Student: How can a binder cover a patch of leucines and aromatic rings while also satisfying the charges and backbone groups around it? That is the problem posed by this site on a bacterial Nif11 domain-containing protein.

The target sequence is MTVANAQTFIKRGLIDSELRARLNRASDSGEIQKILEEENMGFTPGEFDEAFHHALTDCQTTDAANQTKEFKGWWDLLFQTF

The starting minibinder, 90 residues long, is SSARKRELKRALRIFFSILIQLDAGDEDSPFSPKEIASIAAELREAAKLIGEDADEEDIEEMVRKDPEDLRRFIQKLIKKAKKMLEEEED

In silico complex, binder last:
Amino acid sequence: MTVANAQTFIKRGLIDSELRARLNRASDSGEIQKILEEENMGFTPGEFDEAFHHALTDCQTTDAANQTKEFKGWWDLLFQTF
Amino acid sequence: SSARKRELKRALRIFFSILIQLDAGDEDSPFSPKEIASIAAELREAAKLIGEDADEEDIEEMVRKDPEDLRRFIQKLIKKAKKMLEEEED
Repeated sequence: MTVANAQTFIKRGLIDSELRARLNRASDSGEIQKILEEENMGFTPGEFDEAFHHALTDCQTTDAANQTKEFKGWWDLLFQTF
Repeated sequence: SSARKRELKRALRIFFSILIQLDAGDEDSPFSPKEIASIAAELREAAKLIGEDADEEDIEEMVRKDPEDLRRFIQKLIKKAKKMLEEEED
């Protein structure tokens, strides 16, 4: 459980459609957590929020920032749609 | 019904995931034929969950030639799915 794990997840999740597809099939937060722990990317909600802030700060263009925000939108949607 | 809500929610997740995938495409390295077919198949199945009949060949053409039009189409599907989900929660 670390911010570094959450940072790794954001970087991978932006490009790895198979990981997103696995997460899309989850029926509850426990399944999400299991998938992430299997990938050695376990983190808390607070650690995700910090990692997201770091990712936005690192963006060099408006397009990169929008893509990062789009990823967070998808992530938030998972928890809103169990 | 609970099953109907789950279908609408699953469709929304898929639509958002496809938007992320469209951004992963590089102008110098476009999607492979296999990736194009996968995007089209997934989008068609998700659209069916919300009562839309999308032609896979038309979707594949948009992925190849006009991904911005495809993005707009998906955003329209997202709006519809959200409205349907709101109606189901009543």

Tutor: Burying nonpolar surface is favorable, but polar groups that lose their water need new partners. All the structures and binding effects we discuss are computed, not measured. Each mutant carries replacements in the binder and is compared with the best design so far, from which it is made.

Student: What does Q21D+D23S do in the first helix?

Tutor: Predicted binding is much weaker. D21 turns a hydrogen bond with target R20 into a salt bridge, and S23 hydrogen-bonds to target E70, removing a close approach of like charges. Both look favorable, but binder K9 loses its bond to the target backbone at F82, and binder R13 loses those at A26 and L78, which may outweigh the gains.

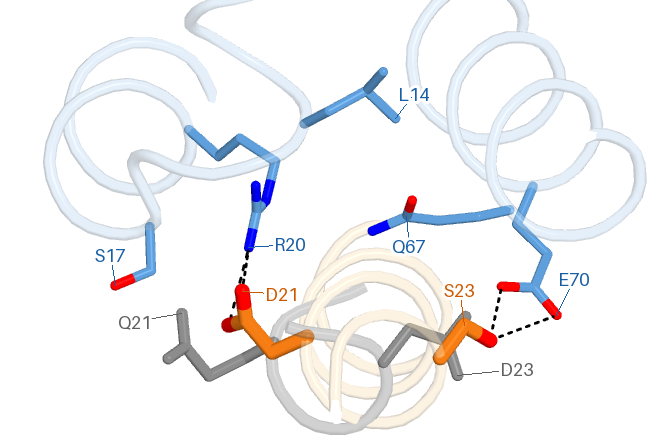
Q21D and D23S near target R20, Q67 and E70, with old side chains gray, new ones orange and target residues blue. Throughout, dashed lines are the polar contacts of just the one model drawn; a bond that most other predictions lack is treated as absent in the text.

Student: And L19K+Q21D+K34E?

Tutor: It scores far below the start. K19 and D21 form salt bridges with target E70 and R20, while position 34, in the second helix, has no lasting contact. Binder K9 and R13 lose the same backbone bonds, and the new charge pairs apparently cannot compensate.

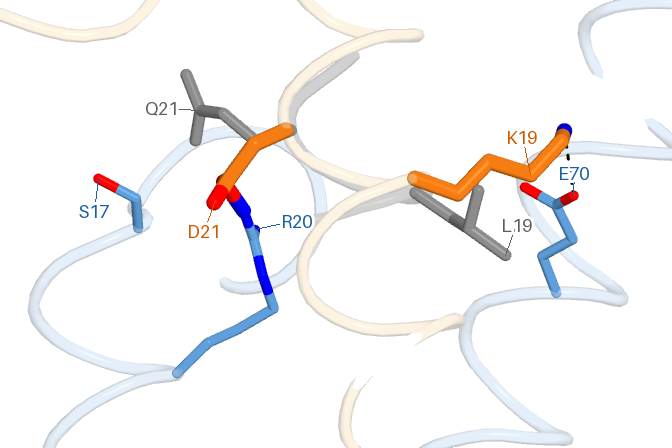
Q21D and L19K with target S17, R20 and E70.

Student: What about I14A+I20F?

Tutor: This is predicted to be very damaging, and no reliable binding arrangement emerges. Binder I14 only grazes target N24, but I20 nestles against target L14, R20, F71 and W74. A phenyl ring may be too bulky there, though the replacements cannot be judged separately.

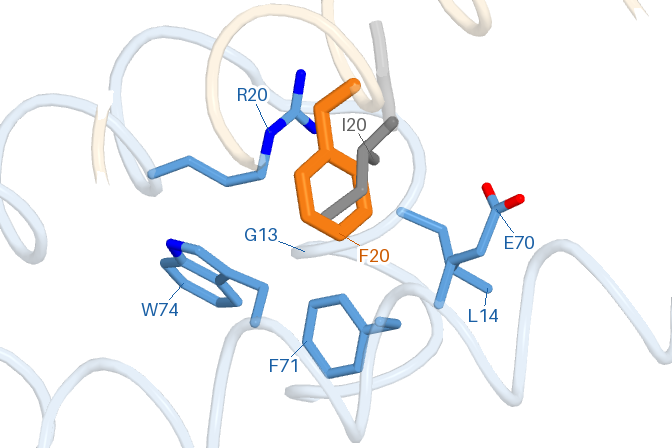
I20F among target L14, R20, F71 and W74.

Student: How does Q21D+D23S+A54V fare?

Tutor: It scores below the start, though less severely than Q21D+D23S alone. D21 and S23 again engage target R20 and E70, and this time the backbone bonds survive. Binder position 54 lies in a loop with no persistent target contact, so its influence is unexplained.

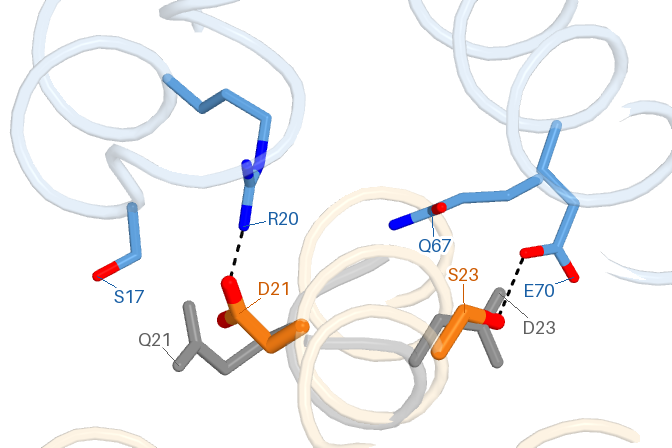
Q21D and D23S beside target S17, R20, Q67 and E70.

Student: What happens with K9L+Q21D+I74V?

Tutor: It is predicted to destabilize the complex greatly. L9 rests against target Q80 and T81 but has no amine to bond with the backbone of F82. Binder R13 also lets go of the target backbone at A26, L78 and T81, which may matter more than D21's salt bridge. Position 74, in the binder's fourth helix, makes no sustained contact.

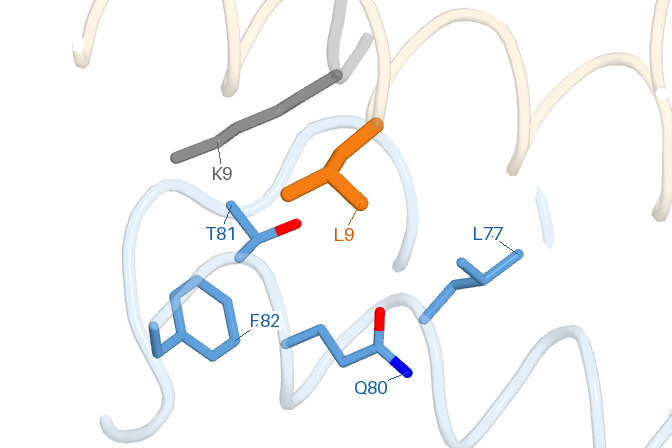
K9L with target L77, Q80, T81 and F82.

Student: And R13Q+L19R?

Tutor: Predicted binding is far weaker, and the binder's placement becomes uncertain. Binder L19 hardly meets target E70, whereas R13 hydrogen-bonds to the target backbone at N24, A26, L78 and T81. Glutamine, shorter and with fewer donors, probably cannot span those segments, although L19R may contribute.

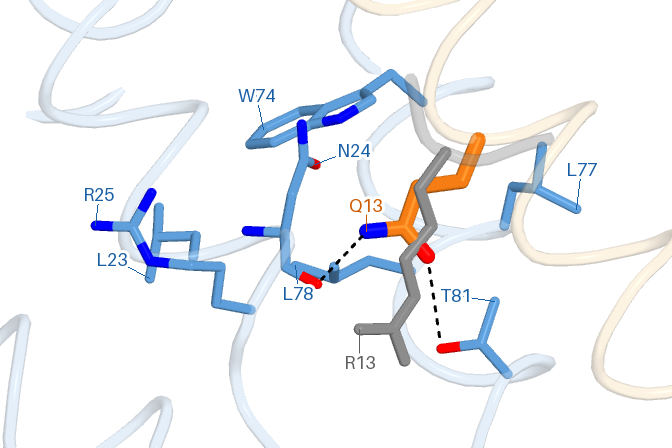
R13Q among target N24, W74, L78 and T81.

Student: What comes of I20A+Q21A?

Tutor: It is predicted to be harmful. A20 only brushes the nonpolar patch that isoleucine covers, and A21 cannot hydrogen-bond to target R20 through its side chain. Binder S17 also switches from target R20 to N24. Lost packing and lost polar contacts could both matter.

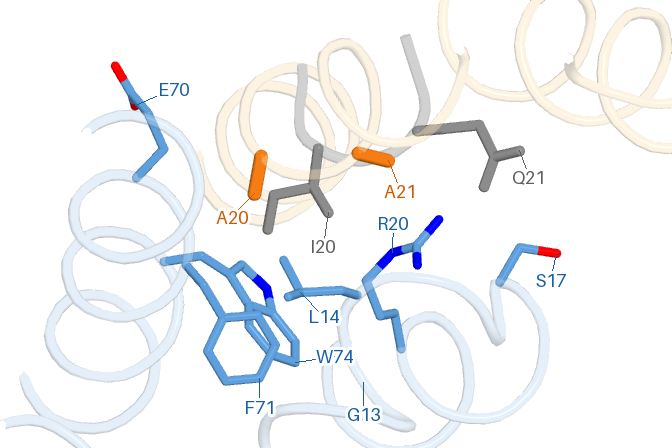
I20A and Q21A with target L14, R20, F71 and W74.

Student: How about K9R+L12I?

Tutor: That mutant scores far below the start. I12 gains packing against target L77, but R9, lying against target Q80 and T81, loses lysine's bond to F82. Binder R13 loses its hold on the target backbone at A26, L78 and T81. Even chemically conservative replacements can apparently upset precise hydrogen-bond geometry.

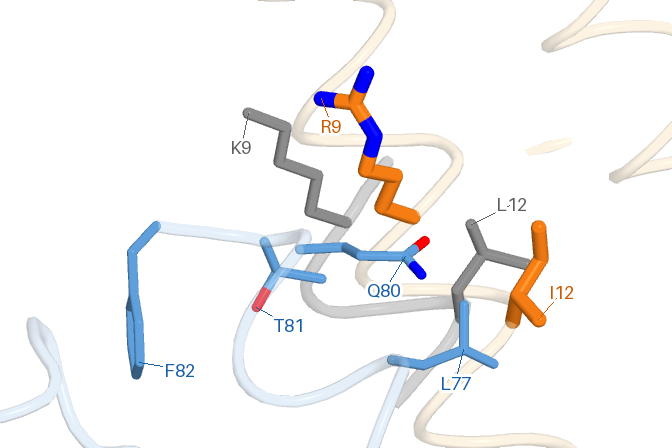
K9R and L12I beside target L77, Q80, T81 and F82.

Student: What does D23S+A37R do?

Tutor: It is predicted to stabilize the complex, and it becomes the best design so far. Binder D23 puts a negative charge near target E70, whereas neutral S23 hydrogen-bonds to that glutamate and, through its backbone, to target Q67. Binder I20 gains packing on E70 too, and the K9 and R13 bonds persist. Relief of repulsion is a plausible cause, but R37 in the second helix may contribute despite having no regular contact.

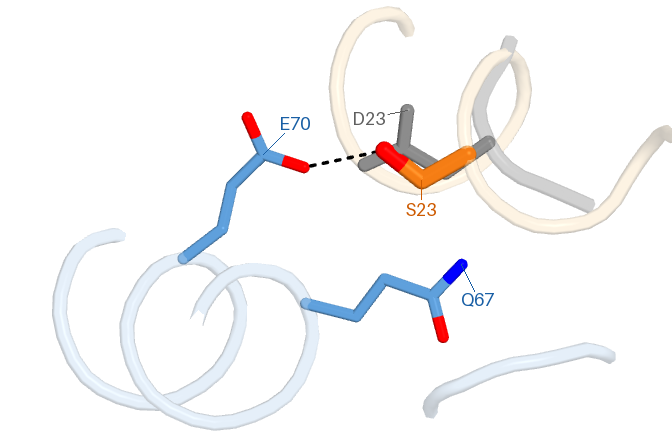
D23S with target Q67 and E70.

Student: With those carried forward, what about R13S+S23R+R71Y?

Tutor: Predicted binding is much weaker. S13 offers just a hydrogen bond to target N24 in place of arginine's network. R23 forms salt bridges with target D63 and E70, while Y71, in the binder's fourth helix, reduces a salt bridge with E70 to a hydrogen bond. Binder K9 and Q21 lose bonds too, so the damage seems widespread.

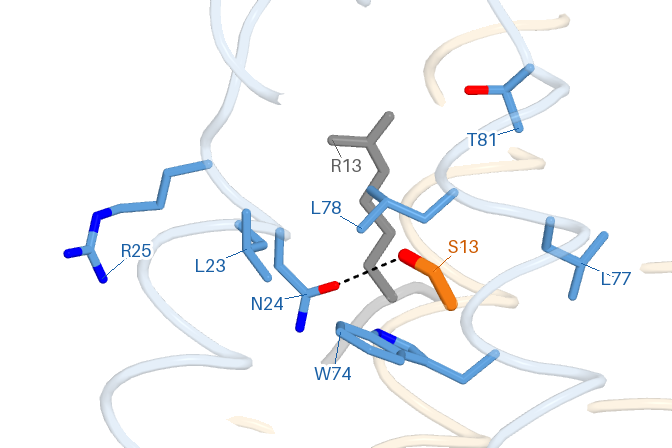
R13S among target N24, W74, L78 and T81.

Student: And K9D+R13V+I20S?

Tutor: It is predicted to be highly damaging, and the binder sits differently. D9 pairs with target R25 instead of reaching T81 and F82, while V13 and S20 scarcely meet the target. Removing the backbone bonds and the nonpolar packing together probably leaves little to hold the original arrangement.

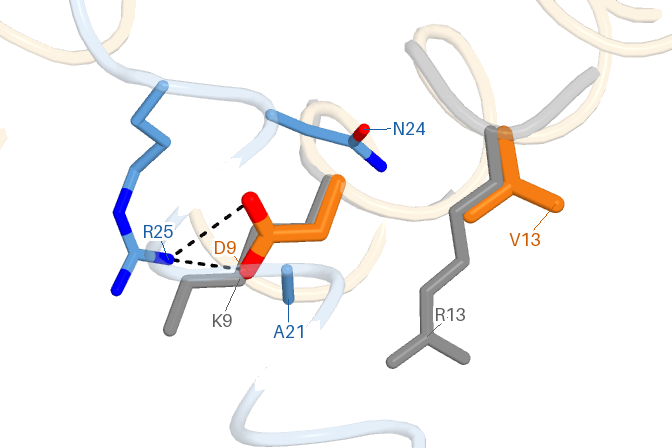
R13V and K9D near target A21, N24 and R25, with the old binder overlaid on the new pose.

Student: How does Q21D+A24M+G25S fare?

Tutor: Predicted binding is stronger, making this the best design so far. M24, at the end of the first helix, lies against target L14 and Q67, where alanine barely reaches L14. D21 forms a salt bridge with target R20, loop residue S25 has no lasting contact, and binder S23 gives up its packing on Q67. Added burial and charge pairing may both help, but neither is isolated. The earlier mutants containing Q21D all score below the start, so that salt bridge guarantees nothing.

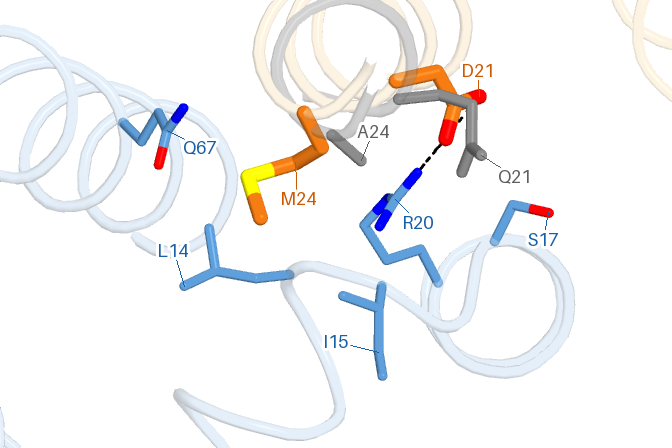
Q21D and A24M with target L14, I15, R20 and Q67.

Student: Building on that design, what does L12D+R13N+S23R do?

Tutor: It is predicted to destabilize the complex severely. N13 still bonds to target N24 and L78 but misses A26 and T81, and binder K9 loses target F82. D12 sets a charge against nonpolar target L77, which is probably costly. R23's salt bridge with target E70 does not rescue the mutant.

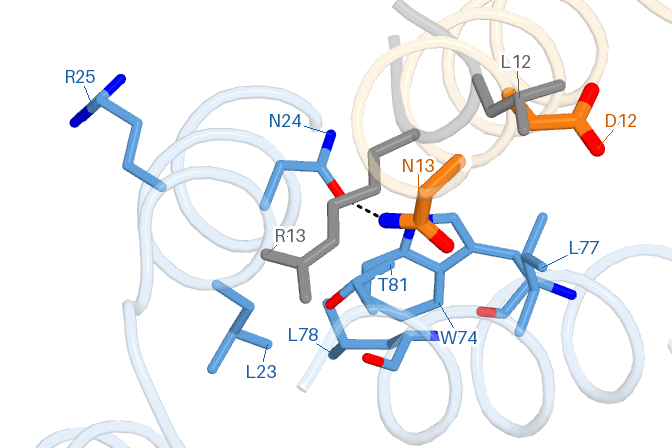
R13N and L12D near target N24, L77, L78 and T81.

Student: What about K9R+M24A?

Tutor: It scores far below the best design so far. A24 gives up methionine's packing on target L14 and Q67, R9 only skims target Q80 and T81, and binder R13 loses part of its network. Since K9R accompanies a large drop earlier too, we cannot assign this one to losing methionine.

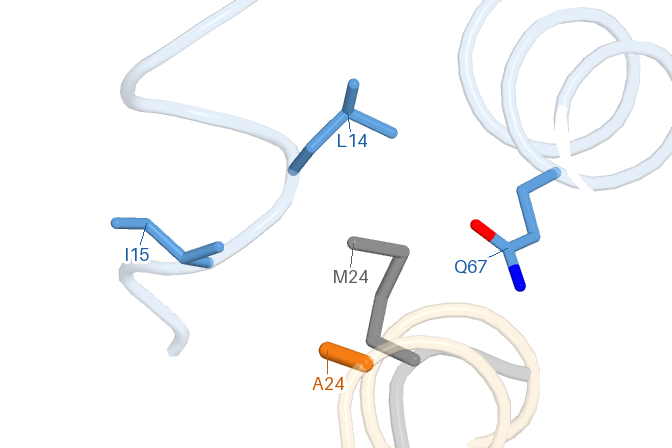
M24A beside target L14, I15 and Q67.

Student: And K9N+R71K?

Tutor: The pair is predicted to be very harmful. The shorter N9 bonds to the target backbone at L77 instead of F82, and binder R13 loses its bonds to target A26 and L78. K71 keeps the positive charge but not the salt bridge with target E70, suggesting that arginine's reach or shape matters.

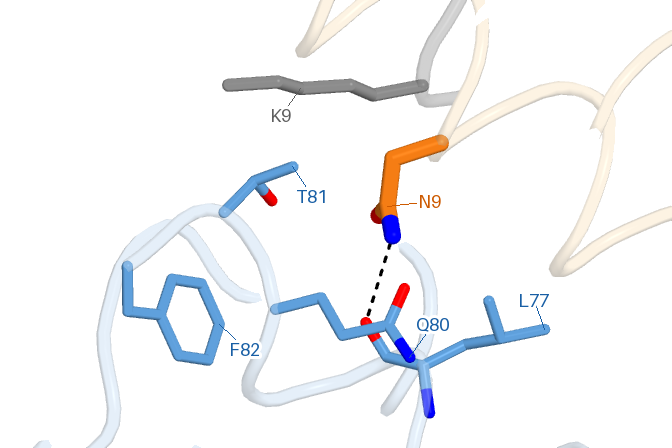
K9N with target L77, Q80, T81 and F82.

Student: What happens with R10K+S17H+D21E?

Tutor: Predicted binding is far weaker. E21 preserves the salt bridge with target R20, and K10 merely grazes target T81. H17 trades serine's bonds to R20 for contact with target N24, while binder R13 loses packing there and K9 loses target F82. Histidine may be crowding R13, one helical turn away.

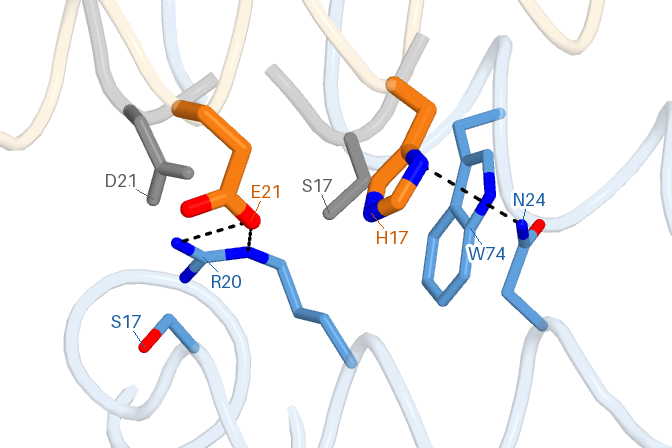
S17H and D21E near target R20, N24 and W74.

Student: How about R13K+S17G+D21N?

Tutor: This is predicted to be strongly damaging. K13 reaches the target backbone at N24 and A26 but not at L78 or T81, so it seems a poor bridge. G17 loses serine's bonds to target R20 and may loosen the helix, while neutral N21 offers R20 only a hydrogen bond.

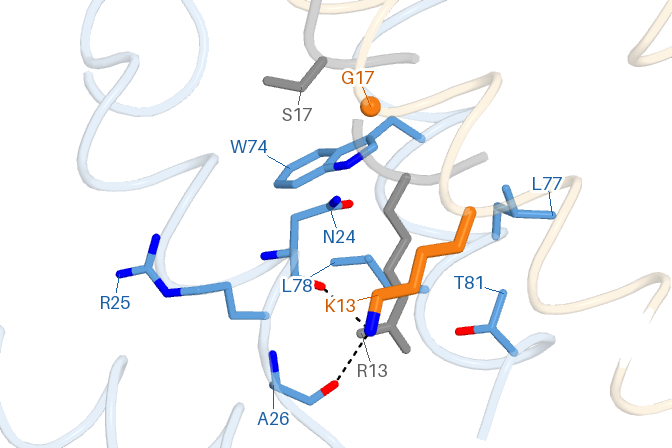
R13K and S17G among target N24, A26, L78 and T81.

Student: What does I14M+D21Y do?

Tutor: It scores far below the best design so far. M14, like isoleucine, hardly touches target N24. Y21 gives up the salt bridge with target R20 and gains little contact in return, and the backbone of binder R13 loses its bond to N24. Those losses plausibly contribute, though I14M cannot be cleared.

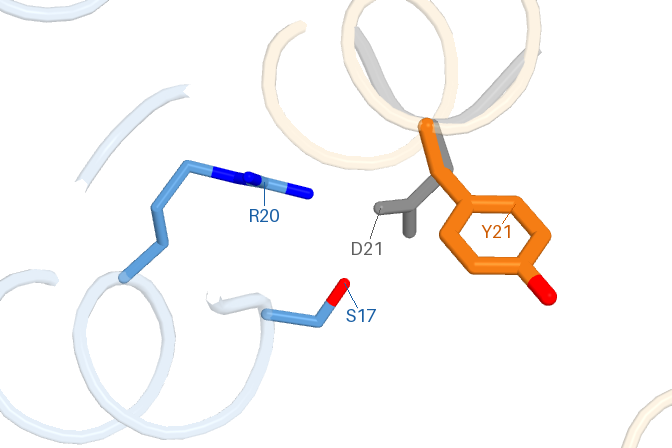
D21Y beside target S17 and R20.

Student: And I14Y+F16W+L19K?

Tutor: Predicted binding is weaker. Y14 stays peripheral, and W16 keeps phenylalanine's packing on target G73, W74 and L77 while adding a bond to the backbone of target E70. K19 forms a salt bridge with E70, but binder S23 and R71 lose their hold on it. The new lysine may simply displace existing partners.

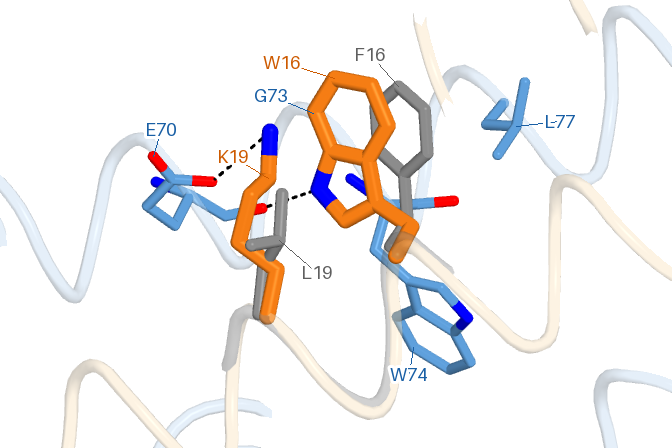
F16W and L19K with target E70, G73, W74 and L77.

Student: Which design is best overall?

Tutor: The one carrying Q21D+D23S+A24M+G25S+A37R. It scores far above the start, and its interface is predicted with confidence.

Its sequence is SSARKRELKRALRIFFSILIDLSMSDEDSPFSPKEIRSIAAELREAAKLIGEDADEEDIEEMVRKDPEDLRRFIQKLIKKAKKMLEEEED

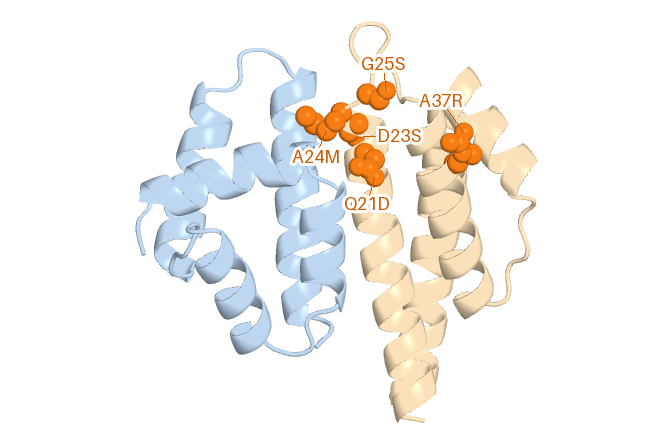
The final complex, with the target pale blue, the binder pale orange and side chains that differ from the start as orange spheres.

Student: So what does this target want from a binder?

Tutor: The predictions favor a helix with a nonpolar center and polar anchors. Binder F16 covers target G73, W74 and L77, while the medium-sized I20 fits against target L14, F71 and W74. Binder R13 links the target backbone at N24 and A26 with that at L78 and T81, and K9 reaches target F82.

Farther along, the favored design meets target R20 with a small serine at 17 and an aspartate at 21. It meets target E70 with a neutral serine at 23 and an arginine at 71, and lays methionine 24 against target L14 and Q67.

The predictions argue against replacing K9 or R13, even with the same charge, against shrinking or enlarging I20, and against gaining salt bridges at the expense of existing hydrogen bonds. Because every mutant combines replacements, these preferences for individual positions remain inferences.